# Shaping a helical minibinder against a DUF159 protein

A tyrosine on one of the target's strands stood out in this site, with binder side chains from successive helical turns gathered around it. The target was a DUF159 family protein from Novosphingobium, and the binder was a 70-residue minibinder. All structures and outcomes here were computed, and none was checked by experiment.

Target sequence: MSLAYVLDAPAHAIAQALAADANGDVWTGGAVNPGGYAPVVVRGRDGRRRLVPRQWGVPPPPRGQHVVTTVRNVESPFWIGTLRHPEMRCLVPATHFRAGGARRWWRSPDAPIMAFAGIWRDSEVPSFAILTVGVDALSGPANPPASVPLLLTAPQQARWLAQGWKEVDTLVQALHPDRIMPLGD

Starting binder sequence: MTLEESLDDIEKRVKALKKKVNADPAERALRAHQRDYAKGGMSEQQVLKLASKVDVLEWRLRKAEDAAAQ

Co-folded model of the target and the binder:
Amino acid sequence: MSLAYVLDAPAHAIAQALAADANGDVWTGGAVNPGGYAPVVVRGRDGRRRLVPRQWGVPPPPRGQHVVTTVRNVESPFWIGTLRHPEMRCLVPATHFRAGGARRWWRSPDAPIMAFAGIWRDSEVPSFAILTVGVDALSGPANPPASVPLLLTAPQQARWLAQGWKEVDTLVQALHPDRIMPLGD
Amino acid sequence: MTLEESLDDIEKRVKALKKKVNADPAERALRAHQRDYAKGGMSEQQVLKLASKVDVLEWRLRKAEDAAAQ
């Protein structure tokens, strides 16, 4: 089952939660579908974060038929050139996401608005994709989702947006199971 | 911000871009959306799409300006 997420918060609340300028974004809340536009957070050279709309799903490689919504392999030639540029990284705000089954929705126990690690591209369409990782099975539930968005803590968000790739590639590792919980108990 | 207020803001941003870069693609997109709005057809997704195009042009401009100032 592919990743799905919802951003059920208005633009001003997202901006406040992620310390970004709302930048006049009209987002009111809702599900984010592949090919749809949703706010992400980018960092300018002045160090300030801005909430900006991007299309979820980067154009596929040649001979591909569907937009690519997730970054599964950060070493892939398809991704590495984008990842090495901090200005091409973004935060993807979300209130909950679906992973590991059609009705298995997850939220963060730490905050109502999560931030996923993402990248964006300005080639054909200003679009973004979400990095995914495994869940650390050693301390987790008996049936964790195989793949989840890479959730970033507030210090990790700052690093993701600003540091060189060699500093932040260490963030791309299996998520501790305490970072997510089932939506609704 | 209402969709109408967002479209007005986008128009100001396109006018500012025209003073510094070729913004014809963004201007054509804006005029098409303004026609659709007048017909009562603008959606949140259409405004987000237009705003995305304008933001990327602004980002490219800032990147070029920063390179020239070095």

That tyrosine, Y37, formed a largely nonpolar patch with the target's V26, W27 and P53. The binder's third helix crossed this patch and continued toward the target's M88, W120 and several charged residues, while the binder's N-terminal end lay beside target G24 and V26.

## 1. S52A/V56G

In helix 3, binder S52 touched target Y37 and P53 and hydrogen-bonded to the P53 backbone, while binder V56 rested against target P126. With S52A/V56G introduced, binding was predicted to improve on the start, and both changes were carried forward.

A52 kept only the P53 contact, G56 grazed target D122 and P126, and binder K63 gained a salt bridge to target E87. Smaller side chains may have let the helix settle better, although this pair alone could not show which change mattered.

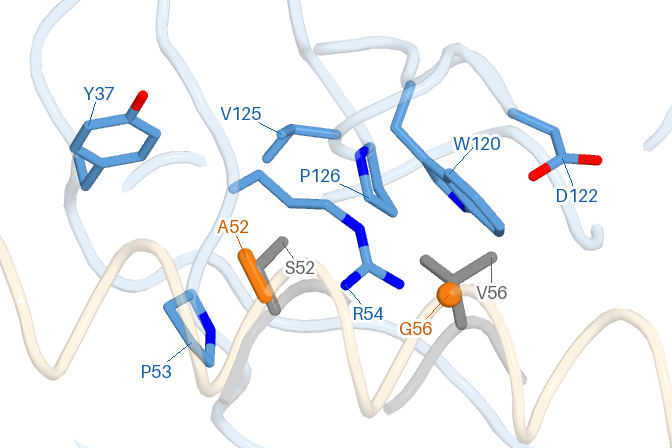
S52A/V56G near target Y37, P53, D122 and P126, with old side chains in gray, new ones in orange and target residues in blue. Here and below, any dashes link polar atoms that lie close in one sampled model; the discussion ignores those that don't recur across predictions.

## 2. R28K

Binder R28, in helix 2, had no lasting contact with the target. In silico, the R28K variant's affinity was on par with the best design so far, and the change was not kept. Lysine also stayed clear of the target and preserved the charge, which probably explained the tie.

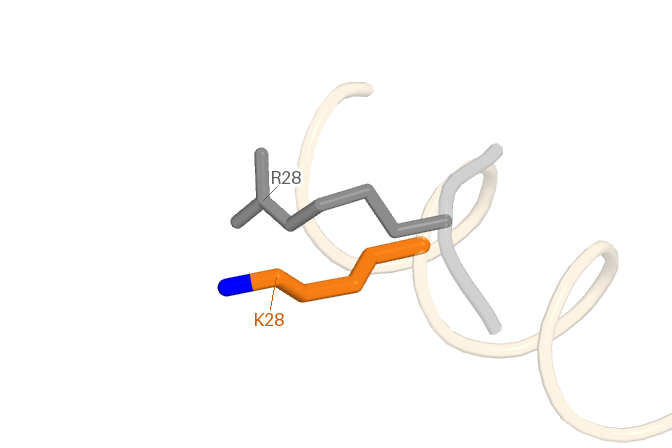
R28K on the binder, with no target residue near enough to be drawn.

## 3. M42L

Binder M42 lay in the loop before helix 3 and did not engage the target. The modelled complex bearing M42L was likely much tighter than with the best design so far, so the change was kept.

L42 did not engage the target either, though nearby binder E44 gained packing against target T28. The contacts hardly explained so large a gain; perhaps leucine helped position the start of the helix.

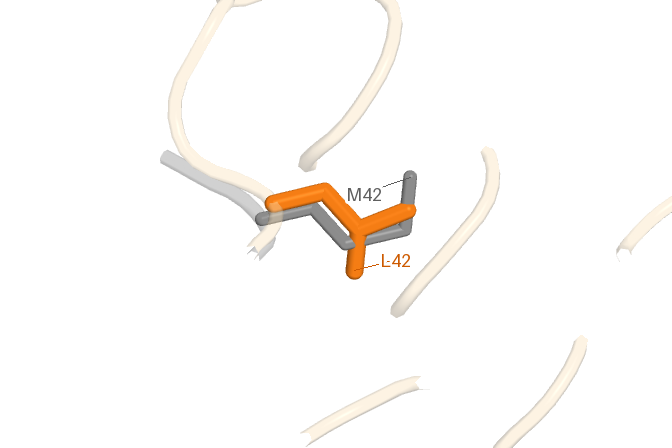
M42L on the binder, with no target residue within drawing range.

## 4. L48Y

Binder L48, in helix 3, nestled among target V26, W27, Y37 and P53. For L48Y, the predicted verdict on binding was severe impairment, and leucine stayed.

Tyrosine additionally reached target D25, A38 and P39, hydrogen-bonding to D25. However, binder E44 lost its contacts with target V26 and W27 and its hydrogen bond to the T28 backbone. The larger ring apparently made its new contacts at a neighbor's expense.

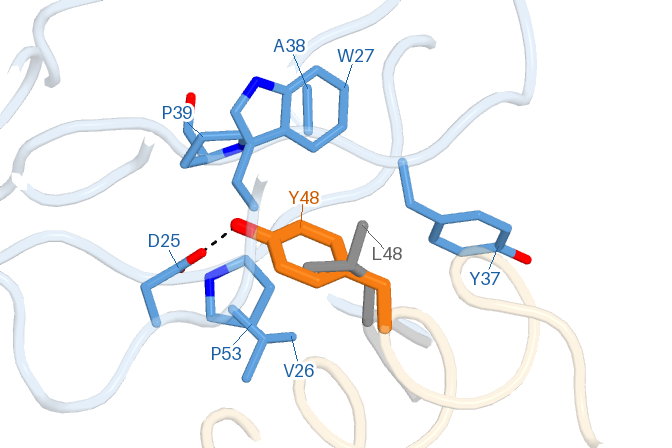
L48Y among target D25, V26, W27, Y37 and P53.

## 5. S6Q/A16E/V47L

In helix 1, binder S6 brushed target G24 and V26, and A16 had no steady partner. Binder V47, in helix 3, leaned on V26. With these changes, binding was expected to weaken sharply against the best design so far, and the variant was dropped.

Q6 and L47 both met V26, while E16 stayed off the target. Crowding around V26 was possible, but the contacts identified no culprit.

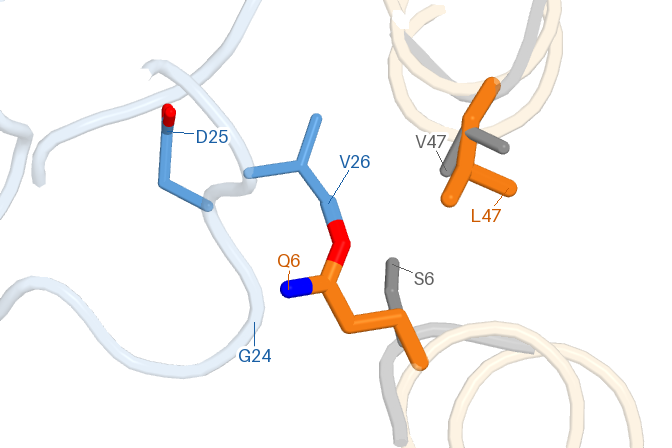
S6Q and V47L beside target G24, D25 and V26.

## 6. T2Y/A52S/G56F

Binder T2, in the N-terminal loop, grazed target V26; binder A52 touched target P53, and binder G56 skimmed target D122 and P126. The variant's computed affinity fell far below that of the best design so far.

Y2 had no steady partner, S52 regained its original contacts, and F56 pressed against target W120, D122 and P126. The binder shifted: its A51 met P53, but its M1 left target G24 and its E44 left target V26 and W27. Phenylalanine may have acted as a wedge, though its effect was not isolated.

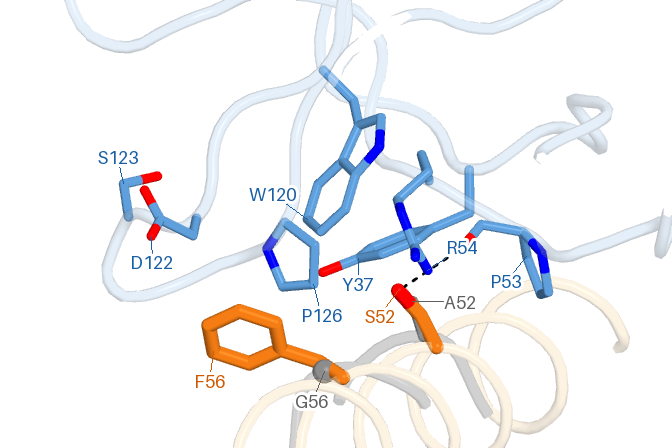
A52S and G56F near target Y37, P53, W120, D122 and P126.

## 7. D9H/V47L/R60N

Binder D9, in helix 1, lay off the interface, and V47 touched target V26. Binder R60, in helix 3, held target D122 through packing, a salt bridge and a backbone hydrogen bond. The complex bearing these changes was predicted to be much looser than with the best design so far.

H9 grazed target N23, L47 retained V26, and binder A51 met target P53, but N60 scarcely reached D122. Replacing a long, positive side chain with a short, neutral one was a plausible cause.

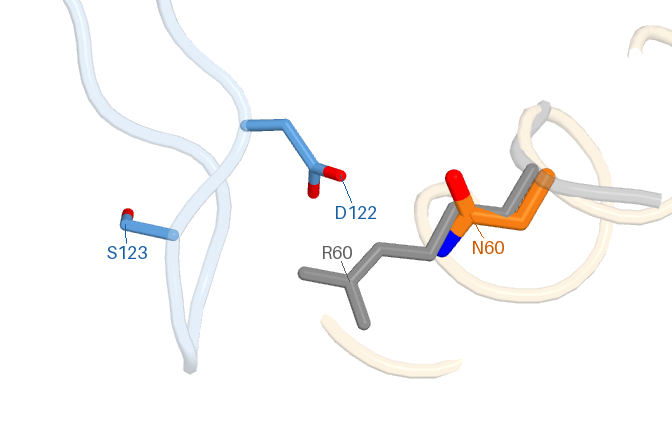
R60N beside target D122 and S123.

## 8. A52S

Binder A52 sat against target P53. For A52S alone, the computed verdict was a large impairment of binding, and the binder could no longer be placed reliably.

This isolated alanine's advantage over serine in the best design so far. Burying a hydroxyl beside the proline may have cost more than a hydrogen bond could repay.

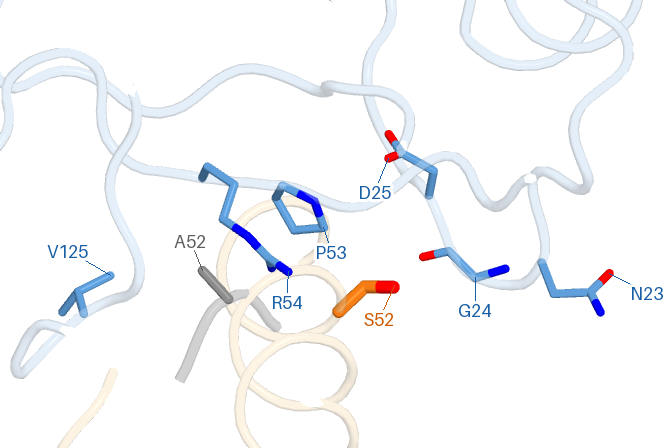
A52S laid onto the earlier design's pose, near target D25, P53 and R54.

## 9. L48N/A52M/R60I

Binder L48 filled the nonpolar patch, A52 touched target P53, and R60 paired with target D122. With all three replaced, binding was predicted to be far weaker than for the best design so far.

No dependable arrangement emerged, so the new contacts were unknown. Polarity at 48, bulk at 52 and lost charge at 60 could each have contributed.

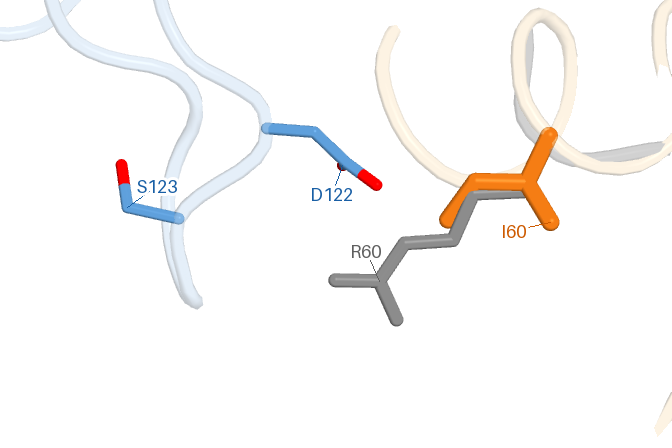
R60I laid onto the earlier design's pose, beside target D122 and S123.

## 10. L3I/K49Y/A52L

Binder L3, in helix 1, touched target V26. In helix 3, binder K49 lay along target Y37 and V125, and A52 met target P53. In silico, this variant's affinity declined steeply relative to the best design so far.

Its position on the target was uncertain. Leucine may have overfilled the space at 52, although the other changes could not be cleared of blame.

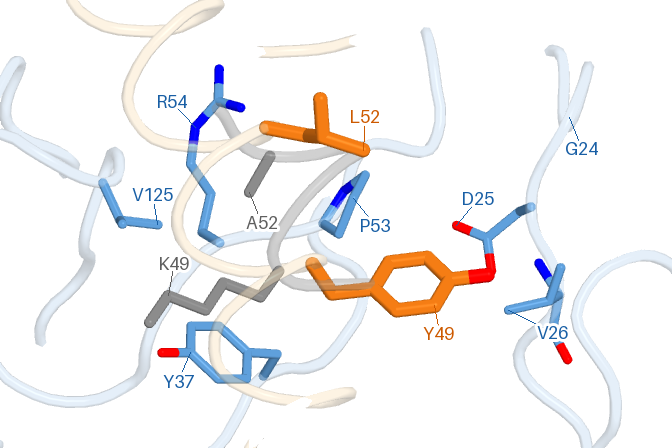
A52L and K49Y laid onto the earlier design's pose, near target Y37, P53 and V125.

## 11. K49I/G56P

Binder K49 contacted target Y37 and V125, while G56 lightly met target D122 and P126. The complex bearing K49I/G56P was expected to be far looser than with the best design so far.

No trustworthy placement was found. Proline lacks the backbone hydrogen-bond donor a helix needs and may have distorted helix 3, but isoleucine's share was unknown.

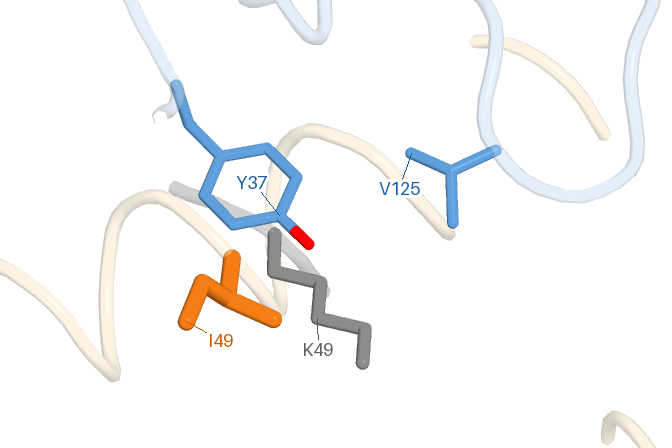
K49I laid onto the earlier design's pose, beside target Y37 and V125.

## 12. K53V/D55Y

In helix 3, binder K53 touched target V125, while binder D55 formed salt bridges with target R50 and R54 and touched target V52. The predicted verdict on binding was impairment relative to the best design so far.

V53 retained V125, though binder K49 lost it. Y55 hydrogen-bonded to target N23 and lay against target V52 and P53. These contacts probably failed to make up for the lost salt bridges.

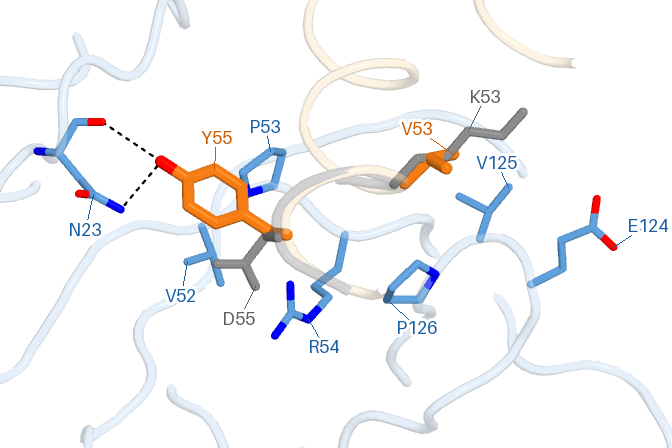
D55Y and K53V near target N23, V52, P53, R54 and V125.

## 13. L3I/S6L/D55E

Binder L3 rested on target V26, S6 brushed target G24 and V26, and D55 bridged target R50 and R54. With these changes, modelled binding weakened against the best design so far.

E55 preserved both salt bridges. L6 now pressed on V26, while binder I3, E44 and V47 lost contact with it, and E44 also lost its packing against target T28. That rearrangement seemed a likelier cause than the longer acid.

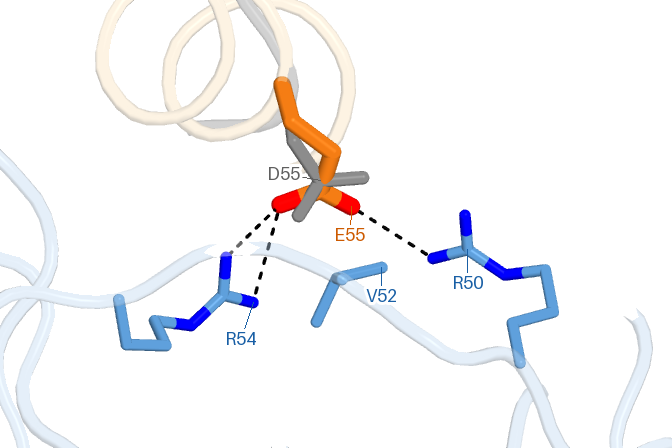
D55E beside target R50, V52 and R54.

## 14. E4K/R28K/V47L

Binder E4, in helix 1, and R28 had no steady target partners, while V47 touched target V26. In silico, the variant's affinity improved over the best design so far, and all three changes were carried forward.

Neither lysine engaged the target, and L47 still met V26, so the contacts did not explain the gain. V47L had also appeared in two losing variants, a reminder that a combination's outcome need not apply to each member.

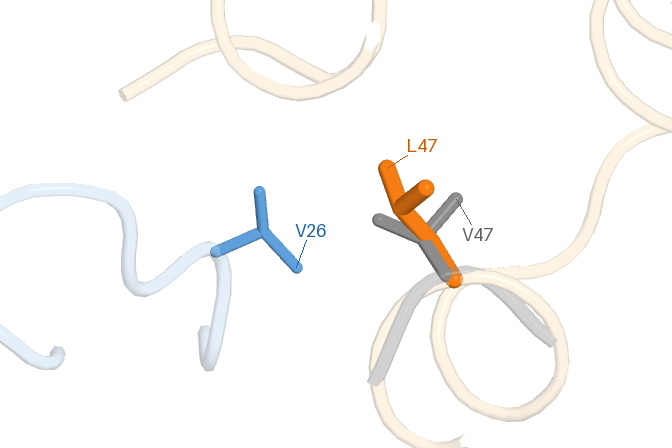
V47L beside target V26.

## 15. L48E/W59K/D66N

Along helix 3, binder L48 occupied the nonpolar patch, W59 lay against target M88, W120 and D122, and binder D66 paired with target R45. The modelled complex bearing these changes was likely much looser than with the best design so far.

The binder had no reliable position. Charges had replaced two hydrophobic side chains and a salt-bridging acid was gone, any of which could have hurt.

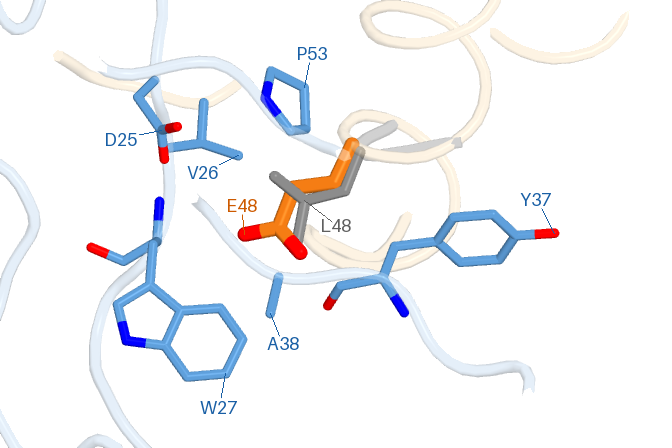
L48E laid onto the earlier design's pose, among target V26, W27, Y37 and P53.

## 16. S6Q/Q45D

Binder S6 skimmed target G24 and V26. Binder Q45, in helix 3, lay against target Y37 and hydrogen-bonded to its backbone. The computed verdict on binding was severe impairment against the best design so far.

The new contacts could not be assigned with confidence. Aspartate lacks glutamine's reach and amide donor, which may have mattered, but S6Q had also featured in an earlier loss.

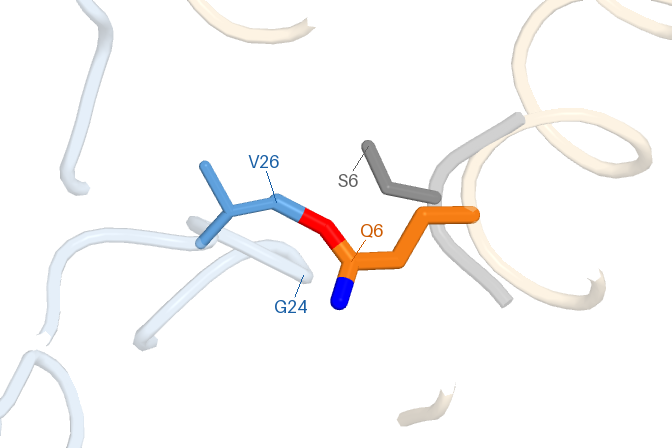
S6Q beside target G24 and V26.

## 17. L3V/S6F/K63Y

Binder L3 touched target V26, S6 grazed target G24 and V26, and binder K63, in helix 3, formed a salt bridge with target E87. With these changes, binding was predicted to be far weaker than for the best design so far.

F6 met V26 as V3 lost it, and Y63 exchanged E87 for target R45. Binder E44 lost packing against target V26 and T28, and binder D55 lost its bridge to target R50. Disruption at both ends of the interface probably contributed.

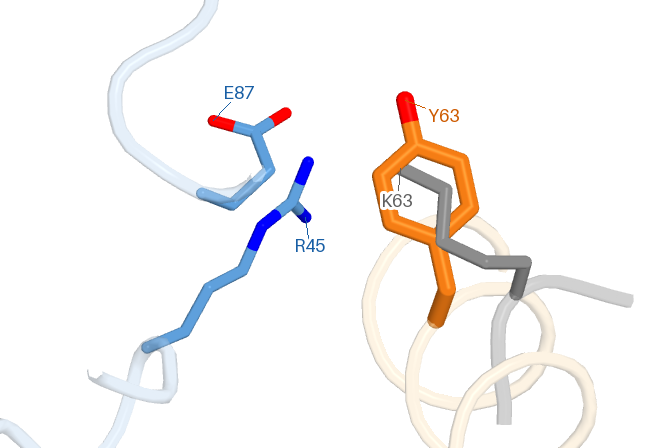
K63Y near target R45 and E87.

## What this target wants from a binder

The overall best was variant 14, carrying E4K/R28K/M42L/V47L/S52A/V56G. It was predicted to bind far better than the start, with a confidently modelled interface.

Final binder sequence: MTLKESLDDIEKRVKALKKKVNADPAEKALRAHQRDYAKGGLSEQQLLKLAAKVDGLEWRLRKAEDAAAQ

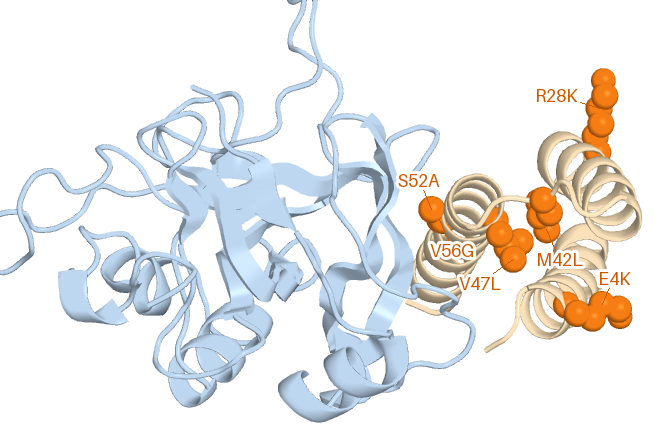
The final complex, with the target in pale blue, the binder in pale orange and side chains that differ from the start as orange spheres.

The predictions favored an interface carried by binder helix 3, with leucine at 48 in the patch around target Y37 and alanine at 52 against target P53. Single changes supported both, along with leucine at loop position 42, outside the contact surface.

Other preferences rested on combined changes or contacts alone. The favored binder had glycine at 56, leucines at 3 and 47 against target V26, and tryptophan at 59 against target M88 and W120. Its E44 and Q45 hydrogen-bonded to the target's backbone. Its charges complemented the target's: acids at 55 and 66 faced target R50, R54 and R45, while bases at 60 and 63 faced target D122 and E87.

The predictions argued against tyrosine or polar residues at binder position 48 and anything larger than alanine at 52. More tentatively, they disfavored enlarging S6, putting phenylalanine or proline at 56, and giving up salt bridges, even in exchange for new contacts.